The target was a MoaD family protein with this sequence: MSLTVELRFYAHLRDIVGQKTIERSFAGETTVRDVLDELVEEFPELADHVFDEDEALRTTLVVRKDRSNVSGDESVTDGDSLALTTQIVGGRV

The starting binder was an antibody Fv with these heavy (HC) and light (LC) variable domains: VH: QVQLQESGPGLVAPSQSLSITCTVSGFSLTLYYVNWVRQPPGKGLEWLGMINSSGSPSYNSALKSRLSISKDNSKSQVFLKMNSLHTDDTARYYCARANVFRMKYWGQGTTVTVSS VL: DIVLTQSPASLSASVGETVTITCRASGNIDKKLAWYQQKQGKSPQLLVYYASRLKDGVPSRFSGSGSGTQYSLKINSLQPDDFGSYYCQHKYSRIVTFGGGTKLEIK

The predicted pose of the binder on its target:
């Protein structure tokens, strides 16, 4: 069983990937975290934007599905589109 | 803090099956990979397999026919099963939390001896 | 599958010396390589990942380098605590491979 996911990139993430949109296939049950892990394996420069030092997803990473923010453990299904961007949280030091 | 601890049988007879449990704390198995690695006495590290965040395992191709890796997210446990044991399966067995690039956290390991 | 060949298999060096351990991959691994230290009787400990990134808390006298198929771990100003075994490791597509190891003995 495989599923295909569209990945849309914004801001600096798009510069790293070199494309606005890519499609990738995954075998079996898949979570957002699995998608992000494989994406970082393919594009290692994403790592510092996706993961913190303890390997948790950064709070500045925003992943959206169907215009809603989703967490790493959310399931992904065939034909889903995930939008990925980063955001600066406030202007404080 | 992240911790992993292996628990296994110690001594097992040849031709029997090995079962080892890795109990984890400080992180969720739904968000991280866990690897199994063994080390025979006086020898190097051998990767056995892994289980990803969604519960899909992958295995060392040379050992795949004898291995099964599974997990129970609610119990924070990862399981290794190896069938048809030989005396050269004697080793220290580790579980390790990994991400894409590295195995940052390791258990202490548990020694399994395969002997009559 | 990628094969990692470490060299030397063992070496001896004195405190204060600089040593280099190498890891050669059978194909391009694009810096997807980590280095581990294992002291006798202990679990492996991560030193370097993504070829050259030092794990937090690892002394800066350790450094990793390389690209393509050729990678090195360099240890400047050896300390007594540095002896033990060193392993390189590659991961891609949910398959992991270790090098054969290098035993570092202090003279």
């Amino acid at each position: 069983m495989s599923l295909t996911v569209e990945l849309r990139f914004y801001a600096h993430l798009r510069d790293i990937v070199g494309q606005k949109t890519i499609e990738r296939s995954f075998a079996g049950e898949t979570t957002v975290r699995d998608v992000l892990d494989e994406l970082v394996e393919e594009f290692p420069e994403l790592a510092d934007h996706v993961f913190d030092e303890d390997e948790a997803l950064r709070t500045t990473l925003v992943v959206r599905k169907d215009r809603s923010n989703v967490s790493g453990d959310e399931s992904v299904t065939d034909g889903d589109s995930l939008a990925l961007t980063t955001q600066i949280v406030g202007g404080r030091v | 803090q992240v911790q992993l601890q292996e628990s296994g049988p110690g001594l097992v007879a040849p031709s029997q099956s090995l079962s080892i449990t890795c109990t984890v704390s400080g992180f969720s198995l739904t968000l991280y990979y866990v690897n199994w690695v063994r080390q025979p006495p006086g020898k190097g590290l051998e990767w056995l397999g892994m289980i990803n965040s969604s519960g899909s395992p992958s295995y060392n191709s040379a050992l795949k026919s004898r291995l099964s890796i599974s997990k129970d997210n609610s119990k924070s446990q990862v399981f290794l099963k190896m069938n048809s044991l030989h005396t050269d399966d004697t080793a220290r067995y580790y579980c390790a939390r990994a991400n894409v690039f590295r195995m940052k956290y390791w258990g202490q390991g548990t020694t399994v001896t395969v002997s009559s | 599958d990628i094969v990692l060949t470490q060299s030397p298999a063992s070496l001896s060096a004195s405190v204060g010396e600089t040593v280099t351990i190498t890891c050669r991959a059978s194909g391009n691994i694009d810096k997807k390589l980590a280095w581990y230290q294992q002291k006798q009787g202990k679990s492996p400990q991560l030193l370097v990942y993504y070829a050259s990134r030092l794990k937090d808390g690892v002394p800066s006298r350790f450094s990793g380098s390389g690209s393509g198929t050729q990678y090195s771990l360099k240890i400047n100003s050896l300390q007594p605590d540095d002896f033990g075994s060193y392993y390189c490791q590659h991961k891609y597509s949910r398959i992991v491979t270790f090098g054969g190891g290098t035993k570092l003995e202090i003279k």

The site was strongly acidic. A helical stretch of the target presented Asp34, Asp37, Glu38 and Glu41, with the basic Arg33 at one end, and a nearby loop added Glu53, Asp54 and Glu55. Target Val40, Pro44, Ala47 and Phe51 offered some nonpolar surface.

All structures were predicted, and the binding outcomes were computed from them rather than measured. Numbering is sequential along each chain, not by an antibody scheme. Binder residues are marked HC or LC, and unmarked ones are the target's.

The first mutant changed HC leucine 31 to aspartate, and predicted binding deteriorated sharply against the starting design. In CDR-H1, the leucine had rested against target Gly72 and Asp73 while its backbone hydrogen-bonded to Arg33. The mutant could not be placed reliably on the target, so its contacts were unknown. It plausibly suffered from losing nonpolar bulk and bringing a negative charge near Asp73.

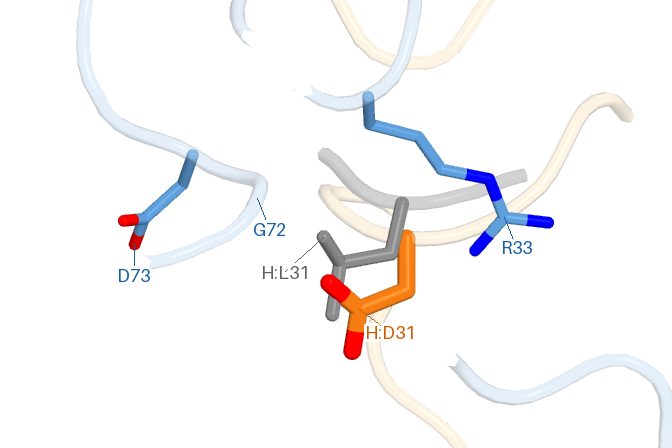
HC leucine 31 to aspartate, with the old side chain in gray, the new one in orange, and target Arg33, Gly72 and Asp73 in blue. In every panel, a dashed line is a polar contact in that particular model; the text follows the consensus of the predictions, so the two can differ.

The change of HC asparagine 99 to tyrosine seemed to hurt badly in the prediction. This CDR-H3 asparagine had lain against target Glu55. No trustworthy arrangement of the complex emerged with tyrosine, and one possible reading is that the position lacked room for a large ring.

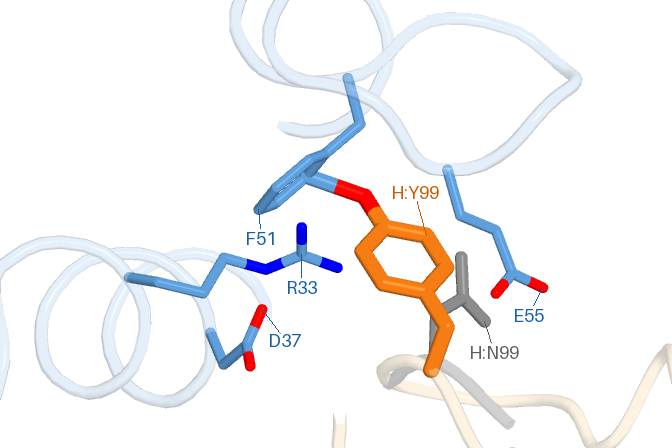
HC asparagine 99 to tyrosine, with target Arg33, Asp37, Phe51 and Glu55.

As for HC serine 54 to aspartate, the mutant was predicted to bind far more loosely than the running best, still the starting design. The CDR-H2 serine had hydrogen-bonded to target Asp34 and the backbone of Glu29. The mutant's binding geometry was uncertain, but a carboxylate cannot donate hydrogen bonds as a hydroxyl does, and it would probably be repelled by Asp34.

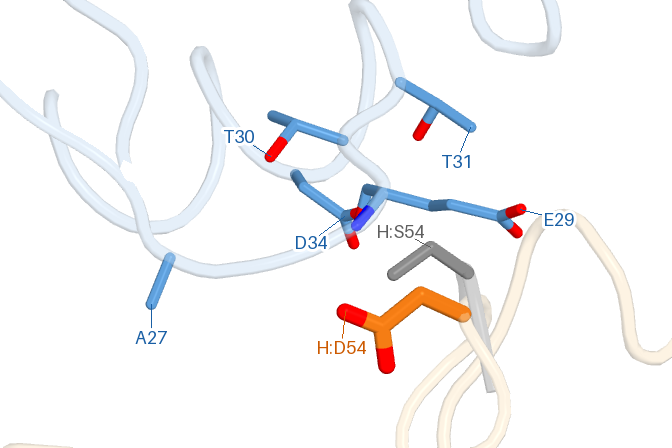
HC serine 54 to aspartate, with target Glu29, Thr30, Thr31 and Asp34.

HC leucine 31 to threonine was flagged for a large predicted loss of affinity. Again no dependable complex was available to compare with leucine's packing against target Gly72 and Asp73. Threonine is neutral, so repulsion could not explain both losses at this position. More likely, both replacements were too short or too polar to stand in for leucine.

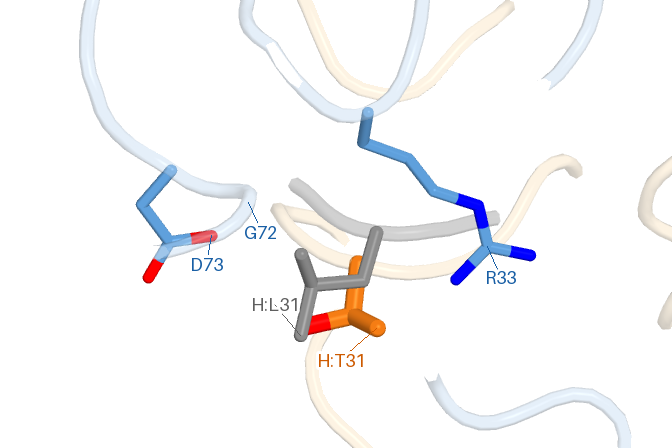
HC leucine 31 to threonine, with target Arg33, Gly72 and Asp73.

With HC valine 100 changed to leucine, computed affinity fell steeply. The valine, in CDR-H3, had nestled against Asp37, Val40 and Glu41 on the target helix, whereas the mutant's placement was unresolved. Both side chains are hydrophobic, which suggested a problem of shape: leucine reaches farther and branches one carbon later, and a snug site might accept neither difference.

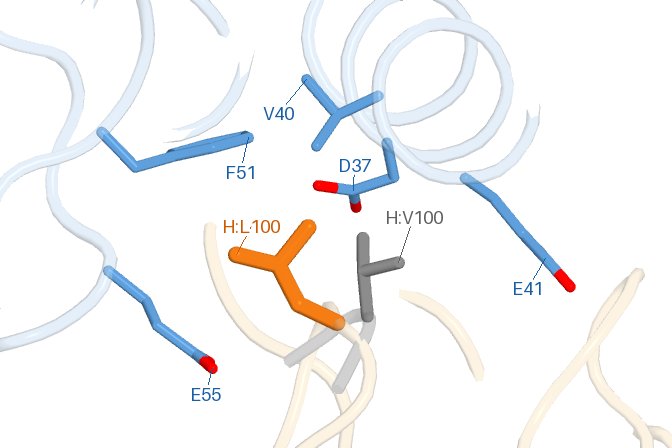
HC valine 100 to leucine, with target Asp37, Val40, Glu41 and Phe51.

According to the model, HC serine 53 to valine probably lowered affinity, and by a wide margin. The CDR-H2 serine had only grazed target Thr31, Arg33, Asp34 and Asp37. Valine packed against Arg33 and Asp34, and HC Tyr33 gained a hydrogen bond to Asp37. These added contacts did not explain the loss, although covering charged groups with a nonpolar side chain may have been costly. The starting design remained the running best.

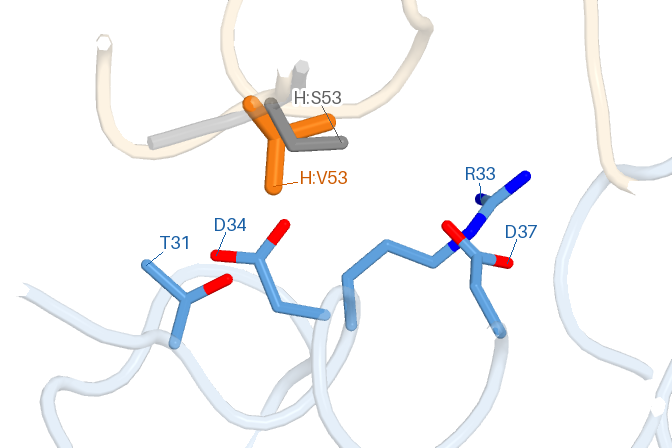
HC serine 53 to valine, with target Thr31, Arg33, Asp34 and Asp37.

Predicted binding improved after mutation of LC lysine 32 to arginine. The CDR-L1 lysine had leaned on target Glu41 and hydrogen-bonded to its backbone. Arginine kept the bond but not the packing, so the contacts offered no clear reason for the gain. Its guanidinium group may simply have met the backbone at a better angle. This mutant became the running best.

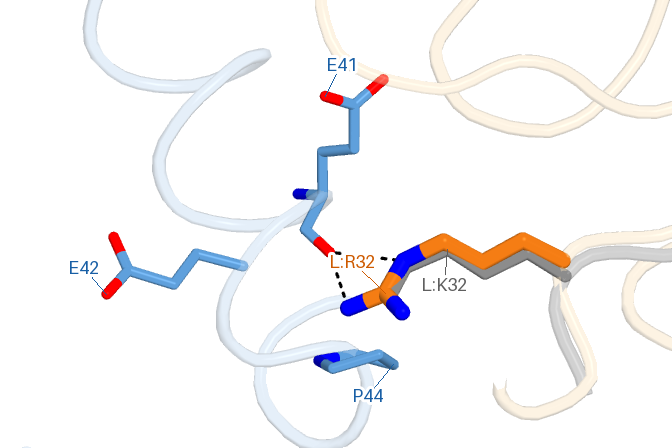
LC lysine 32 to arginine, with target Glu41, Glu42 and Pro44.

On that background, HC tyrosine 33 to arginine seemed to help modelled binding. Where the CDR-H1 tyrosine had rested against target Asp37, arginine formed a salt bridge with it. HC Asn52 also came against Asp34, and HC Ser53 gained a hydrogen bond to Thr31. In exchange, HC Tyr32 lost a hydrogen bond to the backbone of Asp54, and LC Lys91 lost its salt bridge with Glu41. Pairing a positive charge with the acidic helix apparently outweighed those losses, and the mutation was carried forward.

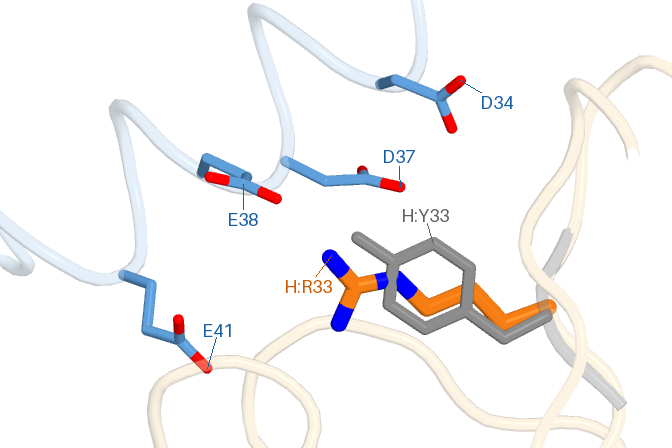
HC tyrosine 33 to arginine, with target Asp34, Asp37, Glu38 and Glu41.

For HC serine 54 to glycine, the prediction was tighter binding than the running best. The serine had by then been touching target Thr30 and hydrogen-bonding to the Glu29 backbone, while both its side chain and backbone bonded to Asp34. Glycine retained only the backbone bond to Asp34. HC Ser56 took over the bond to Glu29, and HC Ser53 lost its bond to Thr31. Glycine may have let the loop settle more comfortably against the acidic surface, where aspartate would have added bulk and repulsion. It joined the two arginines in the running best.

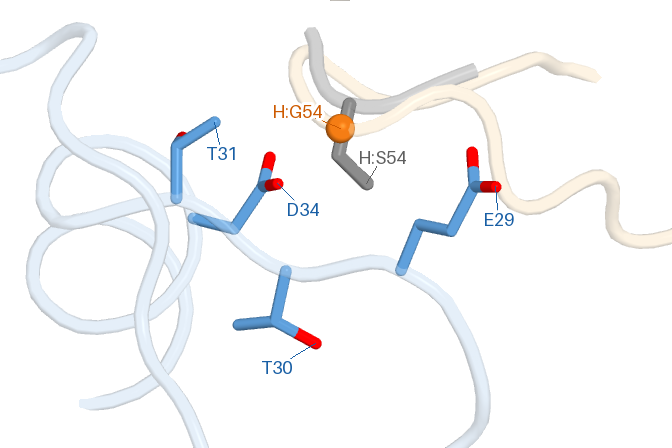
HC serine 54 to glycine, with target Glu29, Thr30, Thr31 and Asp34.

LC aspartate 56 to methionine registered as making little difference to predicted affinity. The CDR-L2 aspartate had sat close to the like charge of target Glu53. Methionine only brushed that residue, while HC Arg33 gained packing against Asp37. Removing the apparent repulsion brought no clear benefit, and the mutation was not kept.

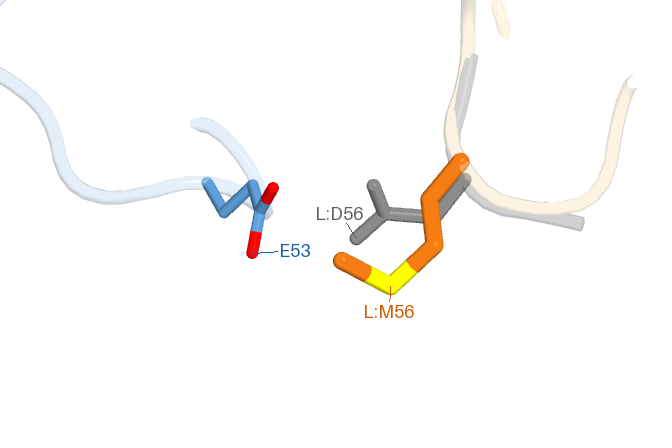
LC aspartate 56 to methionine, with target Glu53.

With LC aspartate 56 changed to asparagine, computed affinity held steady. The amide removed the charge near target Glu53 but made no lasting contact of its own, and elsewhere HC Ser56 came against Gly28. Two quite different neutral replacements had now behaved alike, suggesting a peripheral position where water screened the charges. The running best was unchanged.

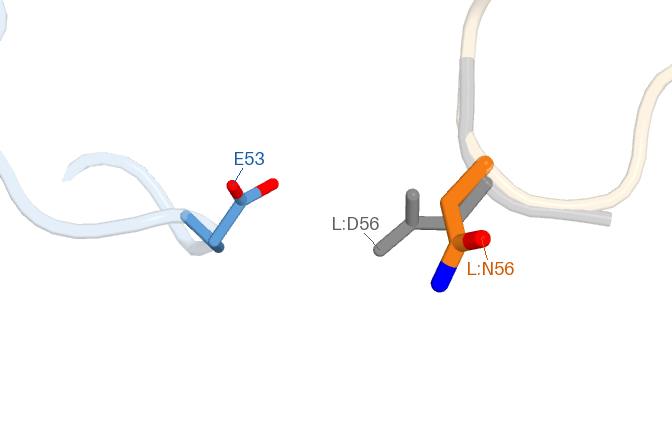
LC aspartate 56 to asparagine, with target Glu53.

The model indicated that HC asparagine 99 to arginine probably lowered affinity a great deal. In the running best, the asparagine made only glancing contact with target Arg33, Asp37 and Glu55. Arginine formed a salt bridge with Asp37 and pressed against it, Phe51 and Glu55, but also brought its charge close to target Arg33. HC Arg97 lost its salt bridge with Asp54, HC Phe101 its contact with Ala47, and HC Ser53 its contact with Arg33. A new hydrogen bond from HC Asn52 to Asp34 and packing of HC Ser56 against Gly28 did not compensate. Together with the tyrosine result, this pointed to crowding, perhaps worsened here by repulsion. The mutation was dropped.

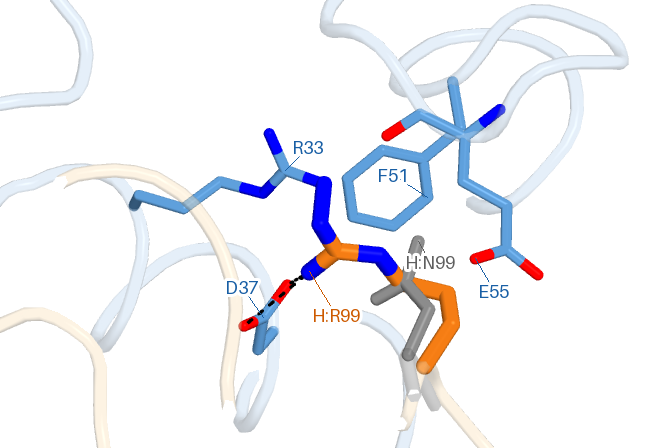
HC asparagine 99 to arginine, with target Arg33, Asp37, Phe51 and Glu55.

After mutation of HC leucine 31 to methionine, predicted binding remained comparable. Methionine preserved the backbone hydrogen bond to target Arg33 and the packing against Gly72 and Asp73, and its side chain also reached Arg33 and Leu57. HC Asn52 gained a hydrogen bond to Asp34, and HC Ser56 met Gly28. Set beside aspartate and threonine, which were tested on the starting design, this suggested that a sizeable nonpolar side chain was what mattered. Leucine stayed.

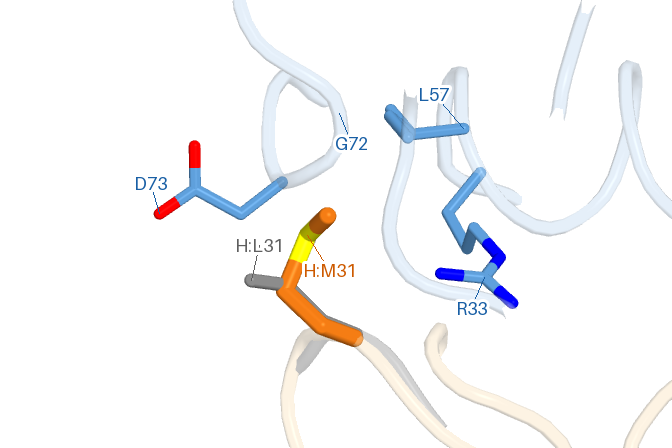
HC leucine 31 to methionine, with target Arg33, Leu57, Gly72 and Asp73.

Changing HC serine 56 to tryptophan seemed to do almost nothing to modelled binding. This CDR-H2 position exchanged a hydrogen bond to the target's Glu29 backbone for packing against Ala27 and Gly28. Hydrogen bonds appeared from HC Asn52 to Asp34 and from HC Ser53 to Thr31, as did a salt bridge between LC Arg94 and Glu38, while HC Ser53 lost its packing against Arg33. The gains and losses may have cancelled, and the serine was retained.

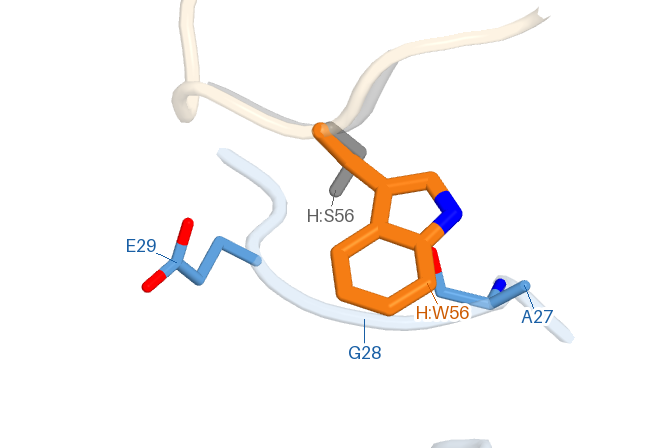
HC serine 56 to tryptophan, with target Ala27, Gly28 and Glu29.

In the case of LC tyrosine 92 to phenylalanine, the mutant was expected to bind much like the running best. Either ring lay against target Glu41 from CDR-L3, implying that the hydroxyl contributed little. The mutation was not adopted.

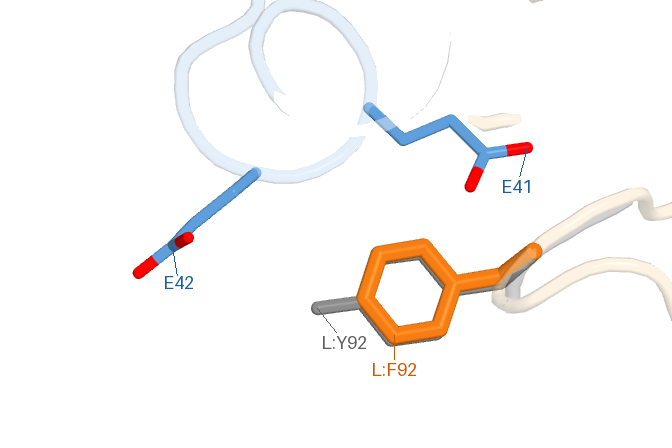
LC tyrosine 92 to phenylalanine, with target Glu41 and Glu42.

The best design overall combined LC lysine 32 to arginine, HC tyrosine 33 to arginine and HC serine 54 to glycine. It had a confidently modelled interface and was predicted to bind far better than the start.

Its sequence was: VH: QVQLQESGPGLVAPSQSLSITCTVSGFSLTLYRVNWVRQPPGKGLEWLGMINSGGSPSYNSALKSRLSISKDNSKSQVFLKMNSLHTDDTARYYCARANVFRMKYWGQGTTVTVSS VL: DIVLTQSPASLSASVGETVTITCRASGNIDKRLAWYQQKQGKSPQLLVYYASRLKDGVPSRFSGSGSGTQYSLKINSLQPDDFGSYYCQHKYSRIVTFGGGTKLEIK

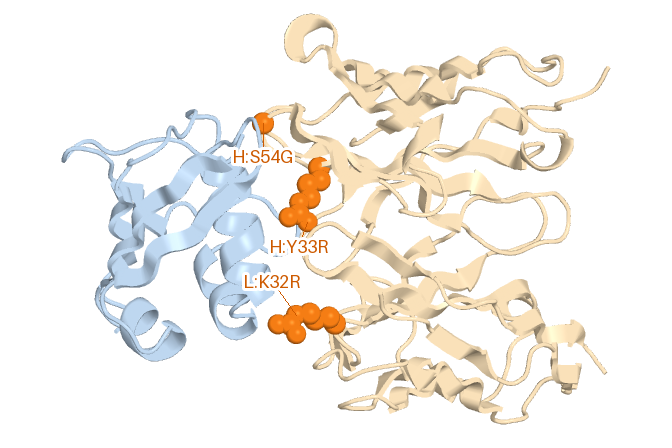
The whole final complex, with the target in pale blue, the binder in pale orange and the side chains that differ from the start as orange spheres.

For this target, the predictions favored positive side chains placed to meet the acidic surface. In the final design, HC Arg33 formed salt bridges with Asp37 and Glu41, and LC Arg32 hydrogen-bonded to the Glu41 backbone. HC Arg97, HC Arg102 and HC Lys104 engaged the loop from Glu53 to Glu55, LC Arg53 paired with Asp48, and HC Phe101 covered Val40, Pro44 and Ala47, although these five positions were never varied.

Around those charges, the predictions favored a close fit: leucine or methionine at HC 31, valine over leucine at HC 100, asparagine over larger residues at HC 99, and serine at HC 53 with glycine at HC 54 beside target Asp34. They disfavored short polar residues at HC 31, valine at HC 53 and aspartate at HC 54. Even arginine fared poorly at HC 99, close to the target's own Arg33. HC 56, LC 56 and LC 92 tolerated the replacements tried without clear gain, and extra contacts alone were an unreliable guide to better predicted binding.